# Tuning a nanobody against elongation factor P-like protein

The target is elongation factor P-like protein, a relative of the bacterial translation factor EF-P. The site of interest spans several beta strands, nearby loops and a bit of helix, and mixes acidic side chains with aromatic and other hydrophobic ones.

Target sequence: MPRANEIKKGMVLNYNGKLLLAKDIDIQSPTARGAATLYKMRFSDVRTGLKVEERFKGDDIVDTVTLTRRYVDFSYVDGNEYVFMDKEDYTPYTFTKDQIEEELLFMPEGGMPDMQVLTWDGQLLALELPQTVDLEIVETAPGIKGASASARNKPATLSTGLVIQVPEYLSPGEKIRIHIEERRYMGRAD

Starting nanobody: EVQLVESGGGLVQPGRSLTLSCAASGSISDYDPMGWYRQAPGKQRELVAAIGSRYTHYADSVKGRFTISRDNAKNSIYLQMNSLRPEDTALYYCARFGTIRGGKSYWGQGTQVTVSS

A model of the two together, with the target as the first chain:
């Protein structure tokens, strides 16, 4: 029952058969007499992660939903099924490899802390990862001594198969912290 | 290559206890998920218990009666089965599940548990 002018970042709309997470809302106040205020909203599709952009008038009726989030731990893989367990009640949540292919690039063999599943109306929607993860470099060019102030980067393959750019002074075997959404080196892990 | 050897099965009376053991020939780590399955005659194989680095999980039918544990120094997992019932009669298998990188699952040959008067 809410109107478009009530939508805030972080709300989820059920719109055109998709669940859309509001990421950014740009309000365009009218400059001409009689023109309506427009709400340009940027969304992320909850299931696919794809970006969606829509425009609304402030009085447009929108269908908002509340997603359920549950903390989970990775449990096991059985064939093409990746099983995660609810940390409190041990409900199993199963994804196929295709459903979480991107998330697996950041996930250590034993899983990682602070993972959540998203559900709505009894349906499993997505696996959400935390903001950062620490991963080991398994392959990169040898470290260059004296290059610690260098602006140059080189590709590194991490233990999960993820390839990112790292400073030239890093070597195989070092554990590093990575911003997951940005795929960005943040520093050496403690 | 991992080989799994189960032991500890047998014939027991209802209400009694058994401990199953599973020894692995290769190294197992805290991140290697392992577990116990069972298969009764004419039924599909079912998960009984699983253990990883940060969790244990049990089938509803055994919660409160069975306990899975791991001893990485001995490359072993265990299943303590208390308050056994005739419906627990099955061939019990140890398994090392696949990992996130798609590793092969490994299975033991099984150990028979029969609960009968």
């Amino acid at each position: 029952m809410p109107r478009a002018n009530e939508i805030k970042k972080g709300m989820v709309l059920n719109y055109n058969g998709k669940l859309l997470l509001a990421k950014d809302i740009d309000i365009q106040s009218p400059t001409a007499r009689g023109a309506a205020t427009l709400y340009k909203m940027r969304f992320s599709d909850v299931r696919t992660g794809l970006k969606v952009e829509e425009r609304f008038k402030g009085d447009d009726i929108v269908d908002t939903v509340t997603l359920t989030r549950r903390y989970v731990d990775f449990s096991y893989v059985d064939g093409n099924e990746y099983v995660f367990m609810d940390k409190e009640d041990y409900t199993p949540y199963t994804f196929t490899k295709d459903q979480i292919e991107e998330e697996l690039l950041f996930m250590p063999e034993g899983g990682m802390p602070d993972m959540q599943v998203l559900t709505w109306d009894g349906q499993l929607l997505a696996l959400e990862l935390p903001q950062t993860v620490d991963l080991e470099i398994v392959e990169t060019a040898p470290g260059i001594k004296g290059a610690s102030a260098s602006a140059r980067n080189k590709p590194a393959t991490l233990s999960t198969g993820l390839v990112i750019q790292v400073p030239e002074y890093l070597s195989p075997g070092e554990k590093i912290r990575i911003h997951i959404e940005e795929r960005r080196y943040m520093g050496r892990a403690d | 290559e991992v080989q799994l050897v189960e032991s500890g099965g047998g014939l027991v009376q209802p209400g009694r206890s058994l401990t199953l053991s599973c020894a692995a020939s290769g190294s197992i780590s805290d991140y290697d998920p392992m577990g116990w399955y069972r298969q009764a005659p004419g039924k599909q194989r079912e998960l009984v218990a699983a253990i990883g680095s940060r969790y244990t999980h049990y089938a509803d039918s055994v919660k409160g009666r069975f306990t899975i544990s791991r001893d990485n120094a001995k490359n072993s997992i265990y299943l303590q089965m208390n308050s056994l019932r005739p419906e627990d009669t099955a061939l019990y298998y140890c398994a090392r599940f696949g990992t996130i990188r798609g590793g092969k699952s490994y299975w033991g040959q099984g150990t028979q548990v029969t609960v009968s008067s």

All structures and binding effects here are computed, not measured. Each variant is built on the running best and compared with it. Numbering runs sequentially along each chain, not by an antibody scheme.

## p.Arg54Lys/p.Gly98Asp

The starting nanobody cannot be placed reliably on the target, so its residues have no assignable contacts. This variant keeps a positive charge in the CDR2 loop and adds a negative one to CDR3. It ranks worse, and its placement is too uncertain to show why.

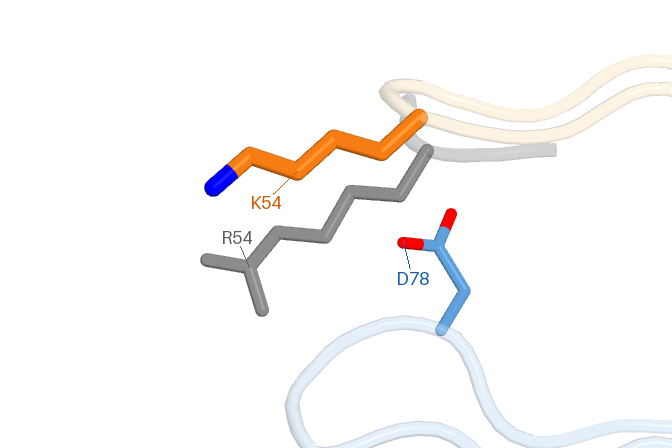
p.Arg54Lys near target Asp78, with the old binder overlaid on the new pose, the old side chain gray, the new one orange and the target blue. The close-ups each come from a single predicted structure, whose polar contacts are dashed; only those that persist from model to model count as bonds in the text.

## p.Arg101Val

A small, branched valine replaces the long, charged Arg101 of CDR3. The swap is predicted to impair binding. There is still no dependable pose to explain the result.

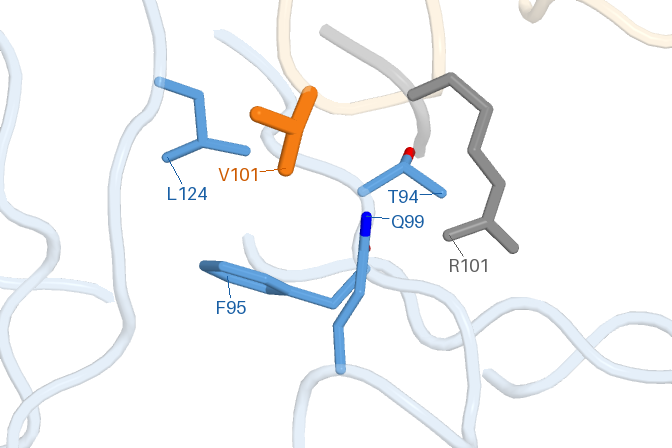
p.Arg101Val overlaid near target Thr94, Phe95, Gln99 and Leu124.

## p.Tyr31Trp

In CDR1, Tyr31 becomes a larger aromatic residue. The ranking is essentially unchanged, so the starting design stays. Trp31 finds no lasting partner on the target, which may be why it matters so little.

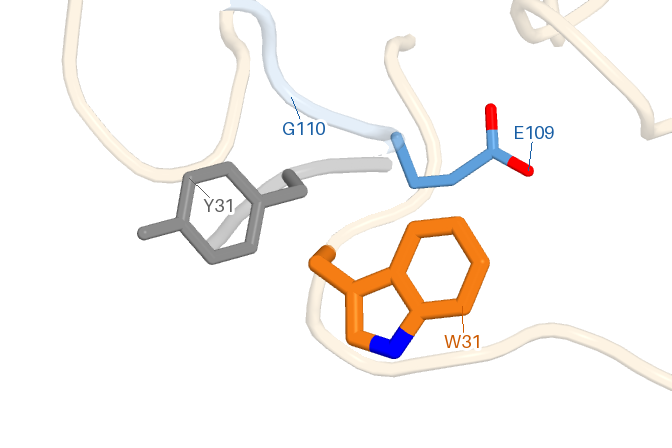
p.Tyr31Trp with target Glu109 and Gly110.

## p.Arg54Glu

This swap reverses the charge of Arg54 in CDR2. It ranks better and becomes the running best.

The nanobody now has a credible pose, although Glu54 only grazes target Tyr90. Overall charge is a likelier explanation than that contact: a site bearing Asp73, Asp78 and Glu109 may prefer a less positive partner.

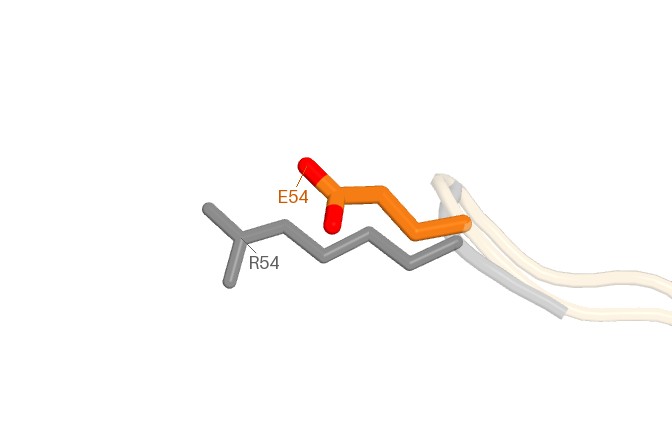
p.Arg54Glu in overlay, with no target residue near enough to draw.

## p.Gly52Ala/p.His57Asn

Both swaps lie in CDR2, where Gly52 has no stable contact and His57 rests against target Met85 and Pro92. Together they are predicted to improve binding, and both carry forward.

Asn57 keeps that packing and adds a hydrogen bond to target Tyr76, while Ala52 brushes target Ser75. Elsewhere, binder Tyr55 shifts from target Ser75 to Asp73, binder Tyr37 settles against target Asp78, and binder Ile100 loses its backbone hydrogen bond to target Glu109. The asparagine's new bond is a plausible contributor, but neither swap is tested alone.

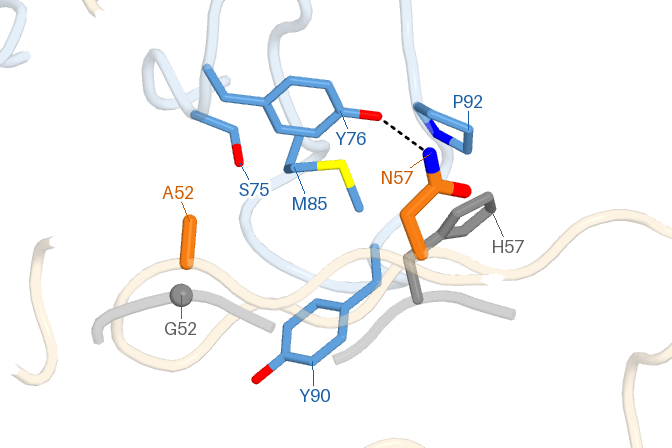
p.Gly52Ala/p.His57Asn with target Ser75, Tyr76, Met85, Tyr90 and Pro92.

## p.Asn57Val/p.Thr99Phe

Binder Asn57 hydrogen-bonds to target Tyr76, and Thr99 in CDR3 to target Glu109. With both made hydrophobic, the variant ranks far worse and has no reliable pose. Neither new side chain can form those bonds, so either swap could be responsible.

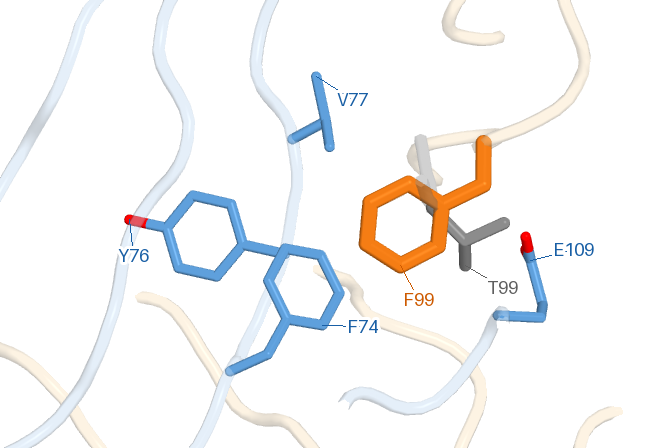
p.Thr99Phe laid onto the earlier pose, with target Phe74, Tyr76, Val77 and Glu109.

## p.Tyr55Gly/p.Ile100Leu

Tyr55 in CDR2 hydrogen-bonds to target Asp73 and lies against it, Met85 and Tyr90. Ile100 in CDR3 nestles among target Phe74, Met107 and Glu109. Swapping them for glycine and leucine is predicted to impair binding severely.

The placement becomes uncertain. Glycine removes a whole ring and leucine branches differently from isoleucine, so packing may suffer in both loops.

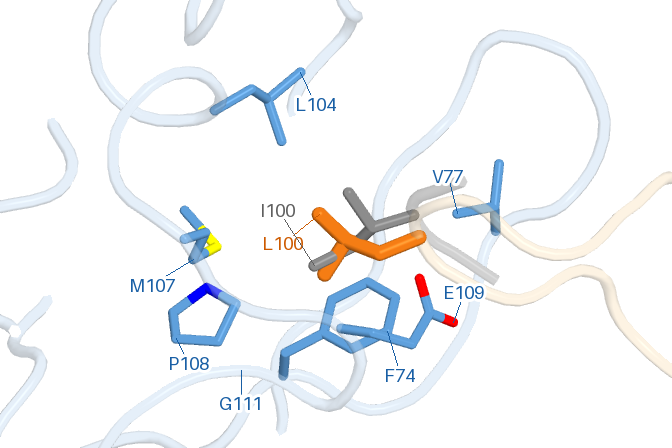
p.Ile100Leu among target Phe74, Val77, Leu104, Met107 and Glu109.

## p.Phe97Leu/p.Gly103Pro

In CDR3, Phe97 leans on target Tyr76 and Asp78, while Gly103 has no persistent contact. This variant ranks better and takes over as the running best.

Leu97 keeps the Tyr76 contact, framework Leu47 now reaches target Tyr76 and Asp78, and binder Ile100 regains its backbone bond to target Glu109. The smaller leucine may let the surfaces sit closer, and Pro103, still without a steady partner, may stiffen the loop. Their contributions cannot be separated.

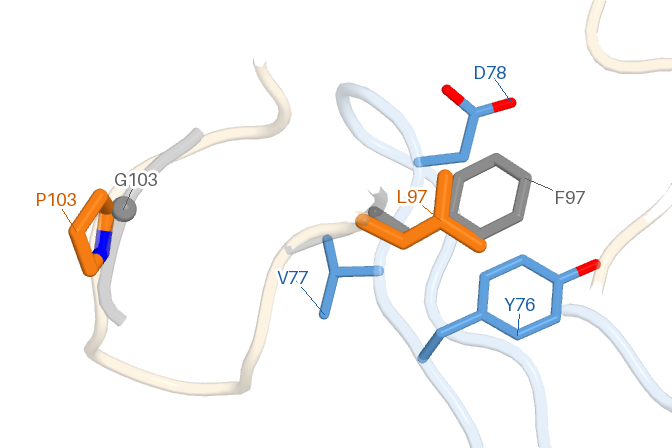
p.Phe97Leu/p.Gly103Pro with target Tyr76, Val77 and Asp78.

## p.Ala50Lys/p.Asn57Leu

Both CDR2 positions face target Tyr76: Ala50 sits against it and Asn57 hydrogen-bonds to it. The variant ranks far worse, with no trustworthy pose. A long lysine may not fit where a methyl group did, and leucine cannot supply the hydrogen bond.

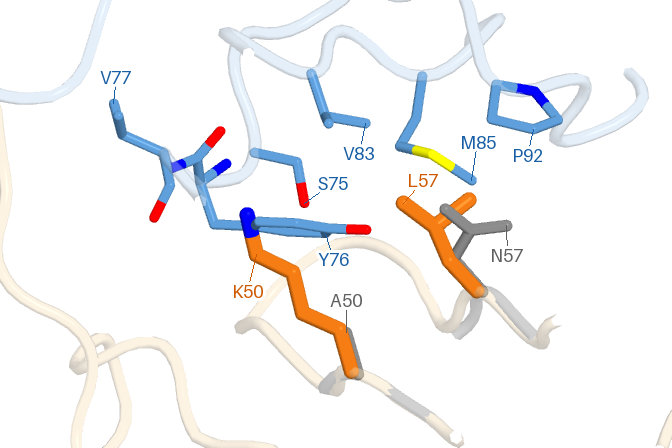
p.Ala50Lys/p.Asn57Leu laid onto the earlier pose, with target Tyr76, Val83, Met85 and Pro92.

## p.Tyr55Phe/p.Asn57Asp

Binder Tyr55, bonded to target Asp73, loses its hydroxyl, and Asn57, bonded to target Tyr76, becomes acidic. The pair is predicted to impair binding.

Both keep their packing and Asp57 still bonds to Tyr76, but the Asp73 hydrogen bond disappears. So do binder Leu47's contact with target Asp78 and binder Arg101's salt bridge to target Glu109. These losses, or extra negative charge near an acidic surface, could explain the drop.

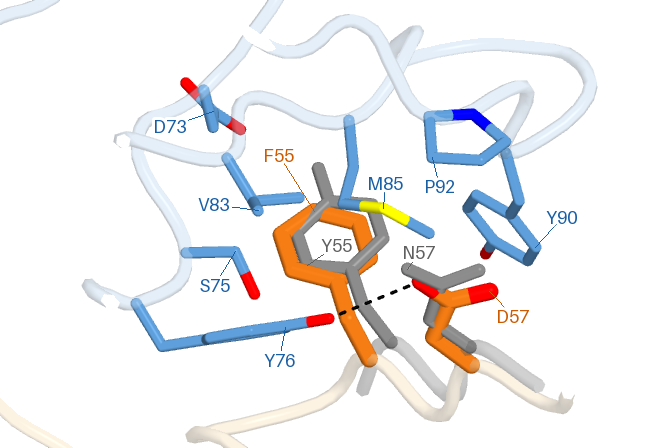
p.Tyr55Phe/p.Asn57Asp with target Asp73, Tyr76, Met85, Tyr90 and Pro92.

## p.Ala52Ser

Binder Ala52, which only skims target Ser75, gains a hydroxyl. Predicted binding holds level, and alanine stays. Ser52 presses against Ser75 and hydrogen-bonds to its backbone, perhaps just repaying the cost of taking the hydroxyl out of water.

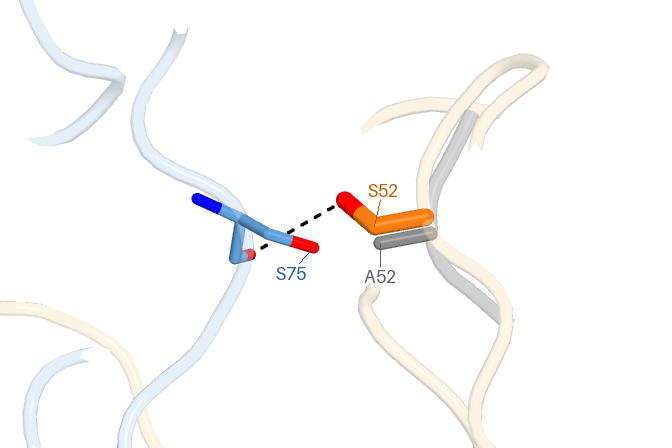
p.Ala52Ser beside target Ser75.

## p.Thr56Ile/p.Ile100Arg

Thr56 in CDR2 makes glancing contact with target Met85, while binder Ile100 fits against target Phe74, Met107 and Glu109. The variant ranks far worse and cannot be placed with confidence. A long, charged arginine probably suits that largely hydrophobic spot poorly, though the other swap may contribute.

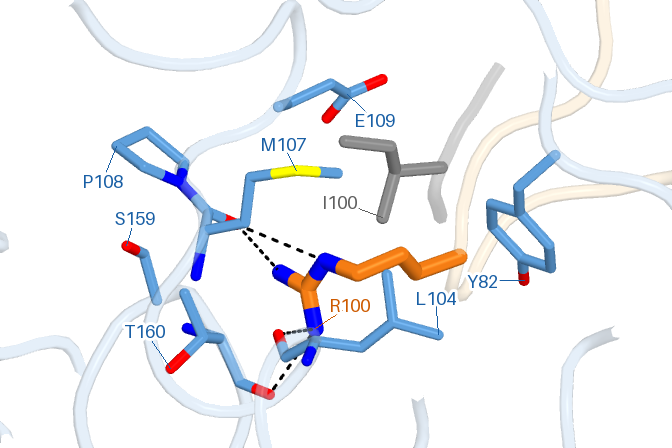
p.Ile100Arg with target Tyr82, Leu104, Met107, Glu109 and Thr160.

## p.Ile100Asp

Here binder Ile100 alone changes, putting an acid in the position beside target Phe74, Met107 and Glu109. The swap is predicted to impair binding sharply, and no reliable pose remains. Aspartate likely gives up hydrophobic packing while repelling Glu109.

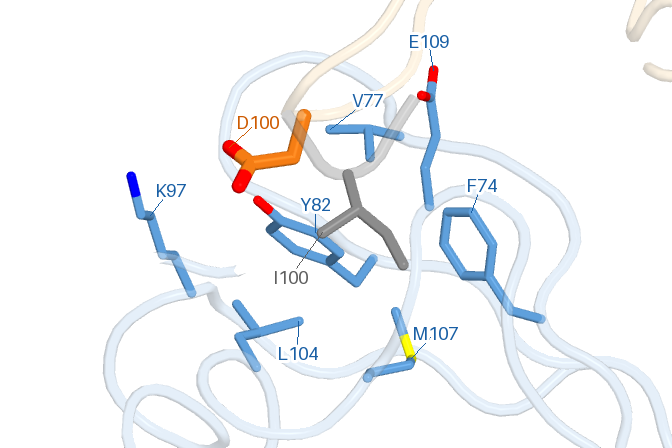
p.Ile100Asp with target Phe74, Val77, Leu104, Met107 and Glu109.

## p.Tyr55Asp/p.Ile100Thr

Smaller, polar residues replace binder Tyr55, next to target Asp73, Met85 and Tyr90, and binder Ile100, next to target Phe74 and Met107. The result ranks far worse, and its placement is unresolved. Both swaps shed hydrophobic surface, and Asp55 may also repel Asp73.

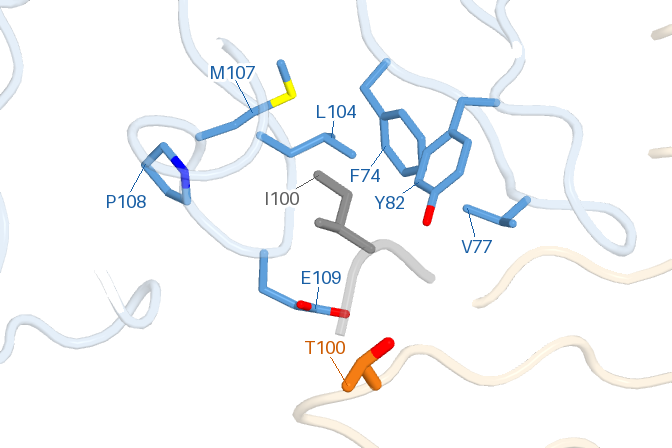
p.Ile100Thr laid onto the earlier pose, with target Phe74, Val77, Met107 and Glu109.

## p.Tyr55Ile

An aliphatic side chain replaces the binder tyrosine that bonds to target Asp73 and covers Met85 and Tyr90. It ranks about the same, so tyrosine stays.

Ile55 still contacts Met85 and Tyr90, but the Asp73 bond and binder Arg101's salt bridge are gone. Both therefore seem dispensable, which casts some suspicion on Asp57 in p.Tyr55Phe/p.Asn57Asp.

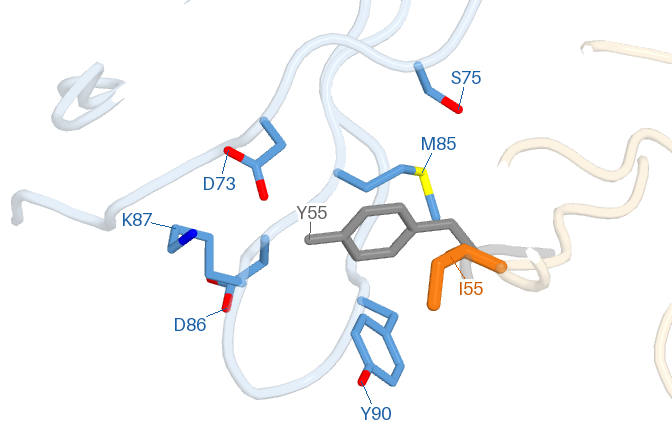
p.Tyr55Ile with target Asp73, Ser75, Met85 and Tyr90.

## p.Tyr55Gly

This swap removes the same side chain altogether, and the variant ranks worse. Gly55 scarcely reaches target Met85, and binder Glu54's new contacts with target Ser75 and Met85 apparently fail to compensate.

Since isoleucine is tolerated, hydrophobic bulk seems to be what counts here. The drop is milder than with p.Tyr55Gly/p.Ile100Leu, hinting that leucine has its own cost, although the parent designs differ.

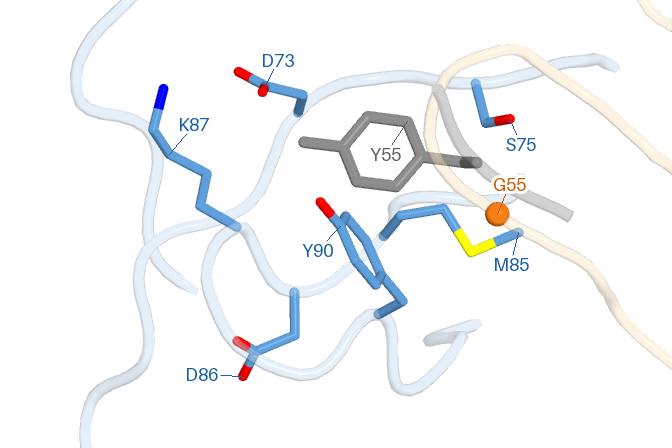
p.Tyr55Gly with target Asp73, Ser75, Met85 and Tyr90.

## The resulting design

The overall best carries p.Gly52Ala/p.Arg54Glu/p.His57Asn/p.Phe97Leu/p.Gly103Pro. It ranks far better than the start, and its interface is predicted with moderate confidence.

Final nanobody: EVQLVESGGGLVQPGRSLTLSCAASGSISDYDPMGWYRQAPGKQRELVAAIASEYTNYADSVKGRFTISRDNAKNSIYLQMNSLRPEDTALYYCARLGTIRGPKSYWGQGTQVTVSS

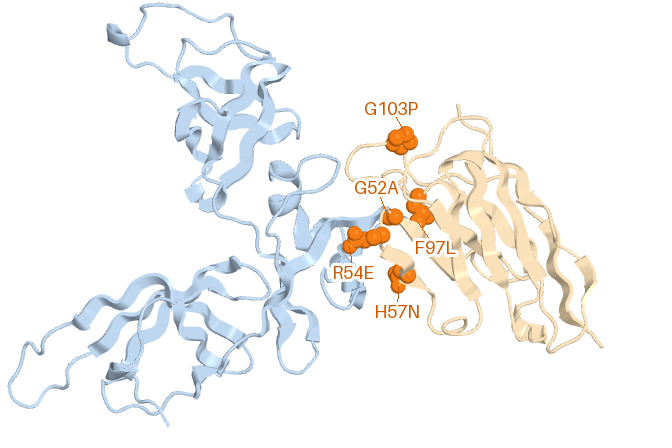
The final complex, with the target pale blue, the binder pale orange and the changed side chains as orange spheres.

## What this target wants

The predictions favor surrounding target Tyr76 with modestly sized hydrophobic residues: binder Pro33, Leu47, Ala50 and Leu97. They also favor a neutral hydrogen-bonding residue, asparagine, at binder position 57, and hydrophobic bulk at 55 to cover target Met85 and Tyr90. Framework Tyr37 adds a hydrogen bond to target Asp78.

In CDR3, the preference is for isoleucine at 100, against target Phe74 and Met107. Binder Gly98 pairs backbone to backbone with target Val77, and residues 99 to 102 hydrogen-bond to target Glu109, largely through their backbone. Binder Arg101 also bonds to the backbone of target Leu104 and Met107.

The clearest things to avoid in the binder are aspartate at 100, glycine at 55 and valine at 101, and glutamate is preferred to arginine at 54. Hydrophobic or acidic residues at 57, lysine at 50, phenylalanine at 99 and the other replacements tried at 100 also look unfavorable, though that evidence comes only from paired swaps.